Recognition of a DUF86 domain-containing protein by a designed minibinder

An arginine, with a long hydrocarbon stem and a positively charged tip, stood out at this site on the DUF86 domain-containing protein of Faecalibacillus intestinalis. Nearby, the largely helical surface offered acidic side chains and a hydrophobic patch. Every structure described here was predicted, and every outcome came from a computed assessment of the interface rather than from measurement.

Target sequence: MKKIINDDKVLYKMVEYIKDVKEYTFDCNKEEFLEDKKTQDATVKKIELLGEMVSRLSDGFKLEHNEIQWREIKGLRNVAVHQYDSVSMEDIWDMVQEDVPTLNSALCKILEQEYEYDMRECK

Starting binder, 90 residues: NPPVISLLQFMIQLKKLMKGYLEEVGDEINTPEKKARVKKVTNDVMNKAADKAEAKVVDPVLETIEEADAQEILEEMLELFKKEVRKALQ

This is the structural model for those sequences.
């Protein structure tokens, strides 16, 4: 049985996870984040969910949008890897400040331009 | 067993080195056209690095690669990046 893939719904879910990350980190600076285990755990969980969404996107869609680093994002599903020395909380903070907003803009642009979603509140 | 790192950790490490080089040449990235060319080079090298690293994955669930392979790819990709950035800045 062939799976049905709805790339736009996957993208929208990714945008929702990014909104949660932004909300969790909105009022903290780096030093506060590095000392706040609760915020760290909540942020990491959403980042892992974001990474898990990548495997639900069609291969053709990912090839068409190779300006997005899909393999890096997919790796985020293992960011709290129990078996390996993995990404530090400082690395997570840097992603939240730089890579996550960049990804959000790219996803919202695709949803608006290719699927005609109302993404006026996407920031 | 040989030591491994994840594909994610490899990509983060490569990205940090590329950013470090861009800071070294940042004054030369002084027009919108040069910025656009450097952005494209960065994206192309990251994609190529991911392709090469993925081909070396030894654990497909955790997406890990041997550190020796990661180091070899990292050195190759950083050298390619510097070369392509210099061309983009001409």
């Amino acid at each position: 049985m062939k799976k049905i893939i709805n790339d736009d719904k996957v993208l929208y879910k990714m945008v929702e996870y990014i909104k949660d990350v932004k909300e969790y980190t909105f009022d903290c600076n780096k030093e506060e984040f590095l000392e706040d285990k609760k915020t760290q755990d909540a942020t990491v969980k959403k980042i892992e969910l974001l990474g898990e969404m990548v495997s639900r996107l069609s291969d053709g869609f990912k090839l068409e949008h190779n300006e997005i680093q899909w393999r890096e994002i997919k790796g985020l599903r293992n960011v709290a890897v129990h078996q390996y020395d993995s990404v530090s909380m400082e690395d997570i903070w840097d992603m939240v400040q730089e890579d996550v907003p960049t990804l959000n803009s790219a996803l919202c642009k695709i949803l608006e331009q290719e699927y005609e979603y109302d993404m006026r509140e996407c920031k | 067993n040989p030591p491994v790192i994840s594909l994610l950790q490899f990509m983060i490490q490569l990205k940090k080195l590329m950013k470090g080089y861009l800071e070294e040449v940042g004054d030369e990235i002084n027009t919108p056209e040069k910025k656009a060319r450097v952005k494209k080079v960065t994206n192309d090298v990251m994609n190529k690095a991911a392709d090469k690293a993925e081909a070396k994955v030894v654990d497909p669930v955790l997406e890990t690669i041997e550190e020796a392979d990661a180091q070899e790819i990292l050195e190759e990709m950083l050298e390619l990046f510097k070369k392509e950035v210099r061309k983009a800045l001409q």

At the start, the binder's first helix laid L8 and I12 on the hydrophobic patch, which included target L76, V87 and M95. Its K15, K16 and K19 paired with target carboxylates. From the second helix, N43 and N47 hydrogen-bonded to the target loop around N66, while A50, D51 and E54 met the arginine, target R71. Each mutant was made from the best design so far and compared with it.

1. L8->F with K15->E was predicted to be strongly deleterious. In the binder's first helix, L8 had rested against target E72, G75, L76 and V87, and K15 had formed salt bridges with target E72 and D99. The mutant could not be placed reliably on the target. Repulsion between carboxylates or crowding by the ring could have been responsible, and neither mutation was kept.

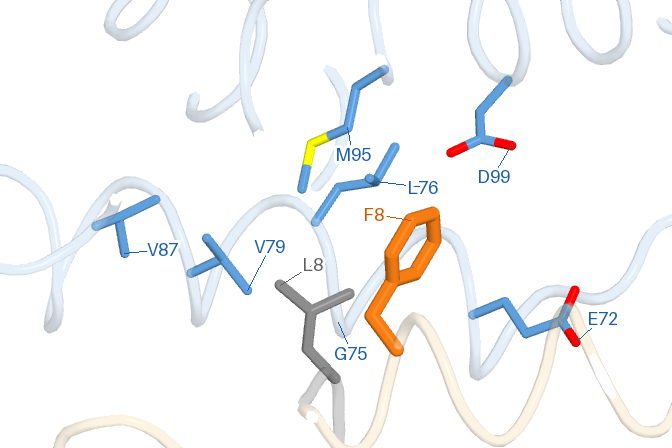
The L8->F mutation near target E72, G75, L76 and V87, with the old side chain gray, the new one orange and target residues blue. Only one of the repeated predictions is pictured each time, with dashes for its possible hydrogen bonds; only those that persist from model to model count as bonds in the text.

2. Alone, L8->V was computed to be unfavorable. Valine still touched target G75, L76 and V87 but no longer reached E72. The shorter, beta-branched side chain probably filled the space less well, and it also suits a helix less than leucine does. L8 stayed.

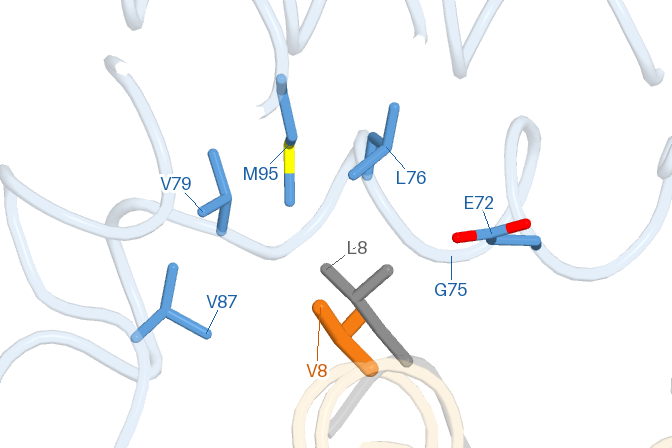
The L8->V mutation beside target E72, G75, L76 and V87.

3. N47->T, in the second helix, was predicted to be neutral. A hydrogen bond to the backbone of target N66 gave way to one with target Q69, and binder S6 gained contact with target H82. One polar interaction apparently substituted for another, and the starting design remained the reference.

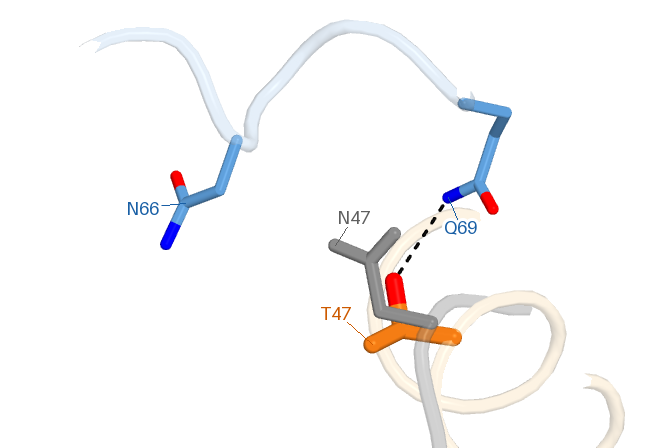
The N47->T mutation with target N66 and Q69.

4. At the same position, N47->H was predicted to be beneficial. Histidine preserved the hydrogen bond to the backbone of target N66 and also lay against N66 and Q69. Its ring seemed to add packing that neither asparagine nor threonine had supplied. Other changes may have contributed: binder S6 met target Y84, binder L7 met target R71, and that arginine exchanged a salt bridge with binder D51 for one with binder E63. This mutant became the best design so far.

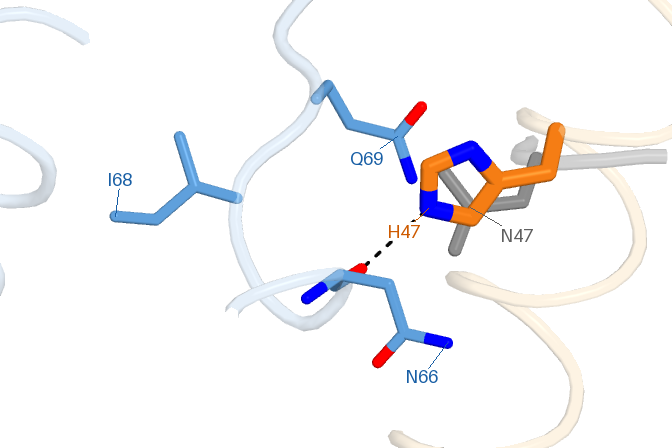
The N47->H mutation with target N66, I68 and Q69.

5. Together, K15->H and K19->H were computed to be highly unfavorable. These first-helix lysines had paired with the target's acidic cluster, K15 with E72 and D99, and K19 with E98. Without them, no dependable binding arrangement emerged. Histidine is shorter and mostly uncharged at neutral pH, so it probably could not sustain the salt bridges, although the share of each position was unresolved. Both lysines were retained.

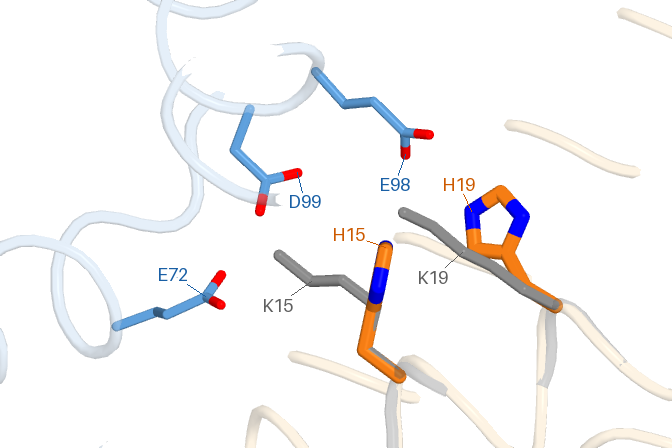
The K15->H and K19->H mutant laid onto the earlier design's pose, near target E72, E98 and D99.

6. The prediction for K19->R was neutral. Arginine maintained the salt bridge with target E98 and extended it to D99, while binder S6 lost contact with target Y84 and binder I12 with target M95. Either long cation appeared to serve here, with the extra ion pair perhaps offset by lost packing. K19 stayed.

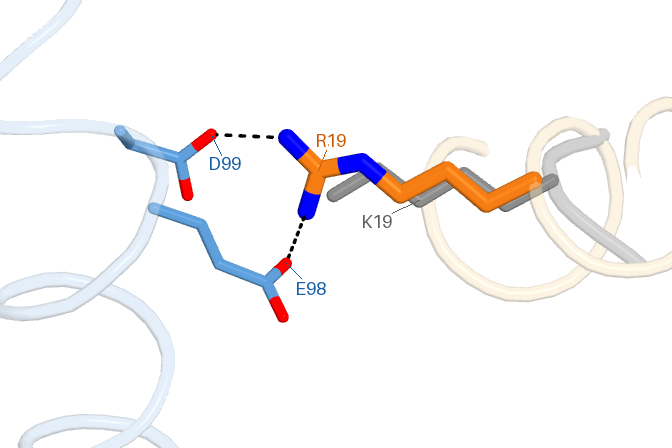
The K19->R mutation facing target E98 and D99.

7. M11->F was computed to be favorable. This first-helix methionine had only grazed target E72, whereas phenylalanine lay against both R71 and E72. Charged residues have nonpolar stems, and a broad, rigid ring was plausibly well suited to covering them. Binder I12, K15 and E54 also gained packing against target D91, E72 and R71, respectively, although the S6 contact with target Y84 and the L7 contact with target R71 disappeared. F11 was carried forward alongside H47.

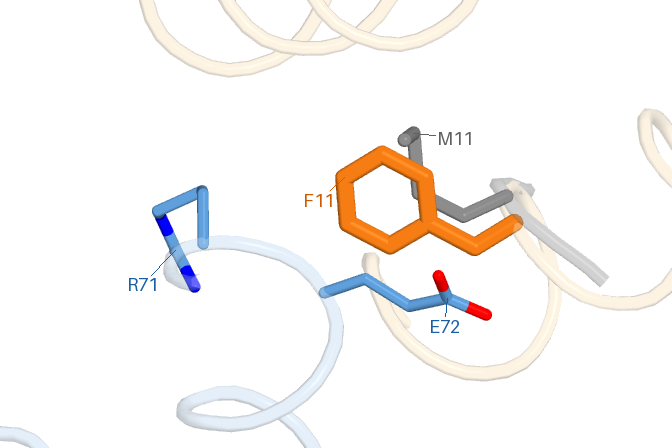
The M11->F mutation beside target R71 and E72.

8. L62->I, in a binder loop, was predicted to be neutral. The residue's backbone hydrogen bond moved from target H82 to N78, and isoleucine touched target V81. Meanwhile, binder E63 lost its hydrogen bond to N78. The loop seemed to rearrange its contacts without net gain, and the mutation was not adopted.

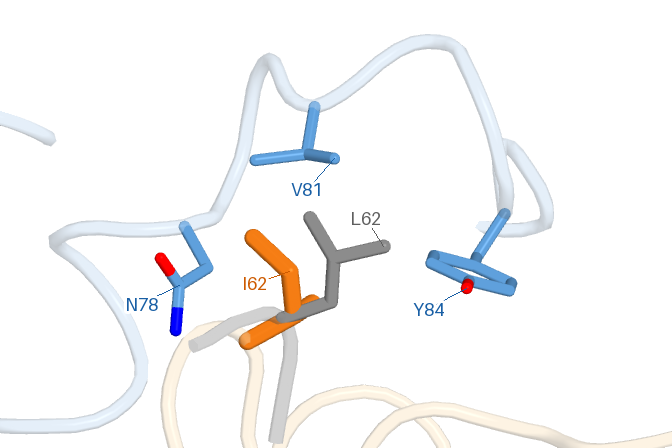
The L62->I mutation near target N78, V81 and Y84.

9. Next door, V61->H made no appreciable difference to the prediction. Valine and histidine alike only brushed target N78, suggesting that this loop position lay too far out for its chemistry to matter much. V61 remained.

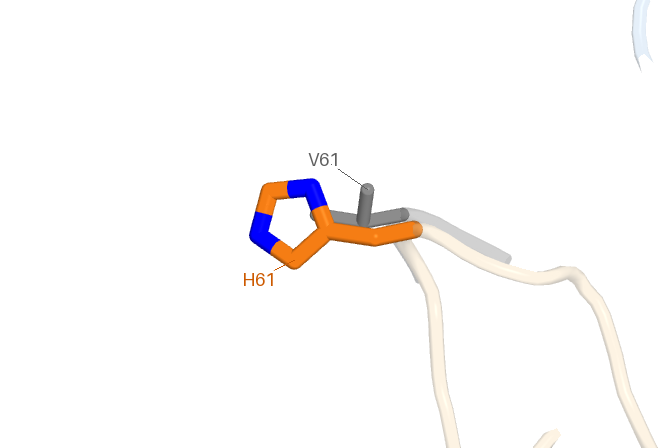
The V61->H mutation, with no target residue close enough to be drawn.

10. Q9->G combined with E54->D was predicted to be beneficial. In the first helix, glycine gave up glutamine's packing against target S86 and made only glancing contact with S86 and V87. In the second, aspartate kept both the packing and the salt bridge that glutamate had made with target R71. The contacts did not explain the gain, and neither mutation was tested alone. Both entered the best design so far.

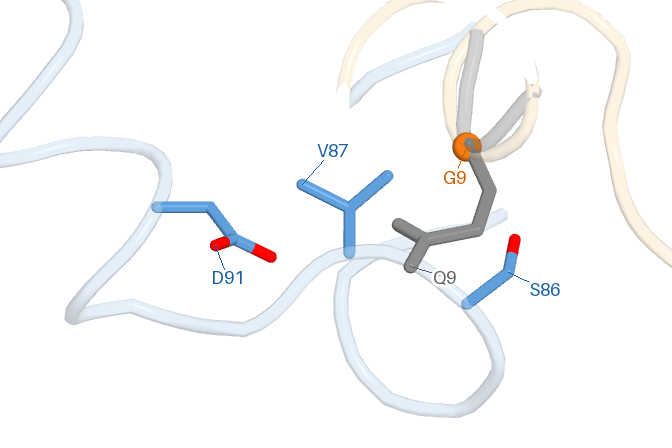
The Q9->G mutation near target S86, V87 and D91.

11. The charge reversal E63->K was computed to be strongly unfavorable. From the binder loop, E63 had formed salt bridges with target R71 and R77 and a hydrogen bond with N78. Lysine merely skimmed R77, and binder F11 lost its contact with R71. Binder D51 regained its salt bridge to R71, evidently without making up the loss. A carboxylate appeared to suit this basic part of the target, and E63 was kept.

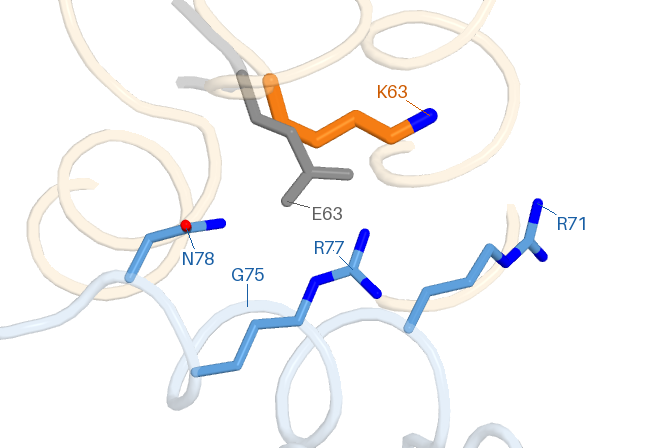
The E63->K mutation with target R71, R77 and N78.

12. M46->F with L62->F was predicted to be deleterious. In the second helix, F46 kept methionine's contact with target Q69 and added E72. In the loop, F62 preserved the backbone hydrogen bond to target H82 and added packing on V81, while binder K15 gained packing on target D99. These added contacts left the decline unexplained, and it could not be assigned to either ring. Neither was retained.

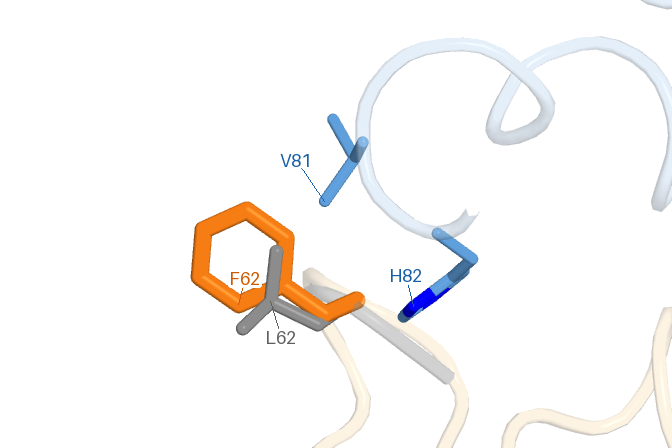
The L62->F mutation beside target V81 and H82.

13. For F11->K, the predicted effect was severely deleterious. The ring's packing against target R71 and E72 vanished, and a positive charge sat close to R71. Binder K15 lost its packing on target E72 and its salt bridge with D99, and binder N43 lost its hydrogen bond to the backbone of target N66. New links from binder H47 to target Q69 and from binder D51 to target R71 did not compensate. Lost packing, perhaps compounded by repulsion, was the likely cause. F11 stayed.

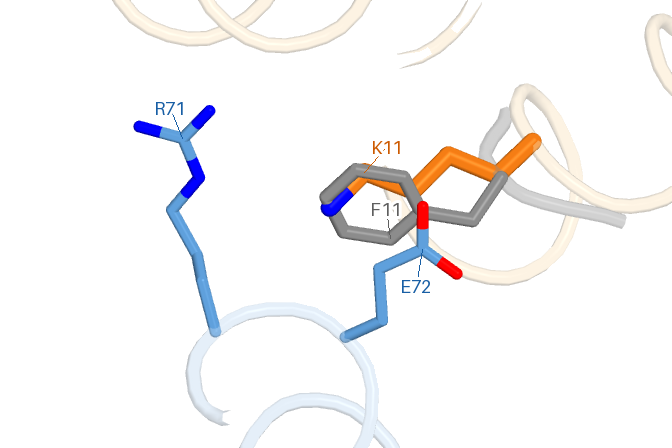
The F11->K mutation near target R71 and E72.

14. F11->R was computed to be highly unfavorable. Arginine packed against target E72 and formed a salt bridge with it, but did not cover R71. Binder L8 also lost contact with target L76, and binder H47 lost its packing on target N66. Methionine, lysine and arginine had all lacked the ring's packing on R71 and all fared worse, suggesting that this contact mattered more than an ion pair with E72. The phenylalanine was again retained.

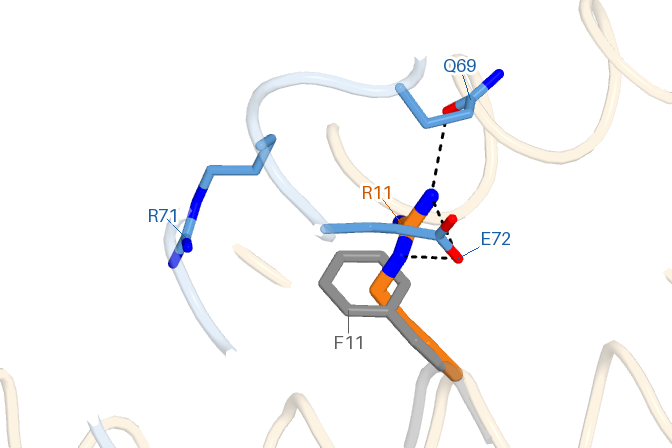
The F11->R mutation with target Q69, R71 and E72.

15. S6->Q, in a short strand near the binder's amino terminus, was predicted to be neutral. Serine had touched target H82 and hydrogen-bonded to S86 through both backbone and side chain. Glutamine kept the backbone bond, lay against target Y84 and S86, and reached the backbone of N78, while binder L62 lost its bond to target H82. Gains and losses apparently balanced, and S6 stayed.

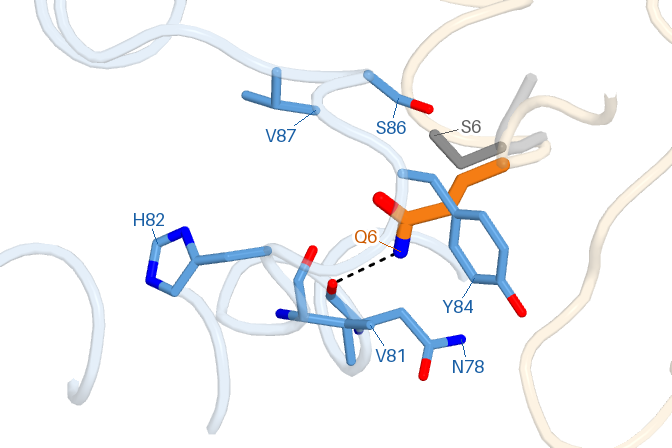
The S6->Q mutation among target N78, H82, Y84 and S86.

16. Paired with E63->Y, S6->A was computed to be unfavorable. Alanine kept the contact with target H82 and the backbone bond to S86 but lacked the hydroxyl's hydrogen bond. Tyrosine lay against target K74 and G75 in place of glutamate's links to R71, R77 and N78, and R71 switched its salt bridge from binder D54 to D51. Loss of the carboxylate was a plausible cause, given mutant 11, but the serine's contribution could not be separated. Neither mutation was kept.

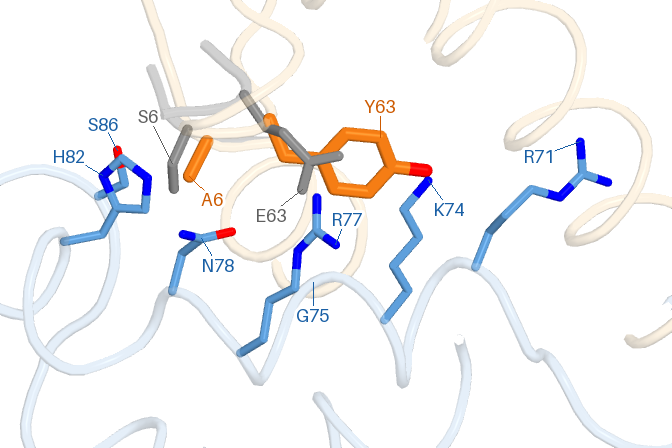
The E63->Y and S6->A mutations with target R71, K74, G75, R77, N78, H82 and S86.

The best design overall was mutant 10, which carried Q9->G, M11->F, N47->H and E54->D. It was predicted to bind far better than the starting design, and its interface was modelled with confidence.

Final binder: NPPVISLLGFFIQLKKLMKGYLEEVGDEINTPEKKARVKKVTNDVMHKAADKADAKVVDPVLETIEEADAQEILEEMLELFKKEVRKALQ

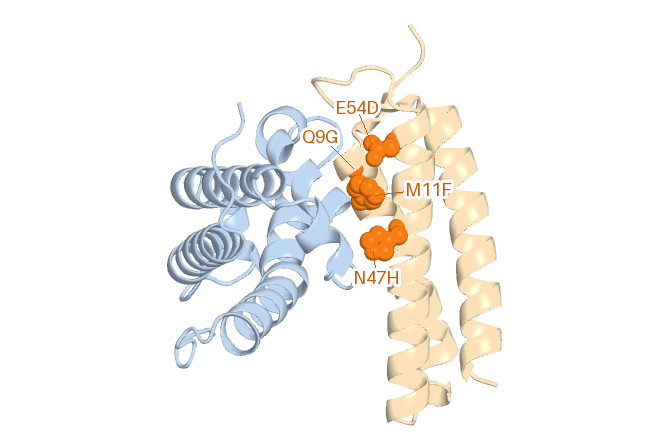
The final complex, with the target pale blue, the binder pale orange and the side chains that differ from the start as orange spheres.

The predictions favored a binder that surrounded target R71 with both packing and negative charge: an aromatic ring at position 11, a carboxylate at 63 that also reached target R77, and another at 54. Aspartate at 54 was favored only in combination with glycine at 9. Facing the target's acidic E72, D91, E98 and D99, the best design kept lysines at 15, 16 and 19, and arginine served equally at 19. Leucine was preferred to valine at 8, on the hydrophobic patch. Histidine at 47 combined a hydrogen bond with packing on the target's N66 loop, beside the polar contacts of binder N43. Positions 6, 61 and 62 each tolerated a substitution without gain.

The predictions argued against a positive charge at 11 or 63, against replacing K15 and K19 together with histidine, and against the paired phenylalanines at 46 and 62. They also disfavored phenylalanine at 8 with glutamate at 15, and alanine at 6 with tyrosine at 63. Additional contacts alone did not ensure a better predicted interface.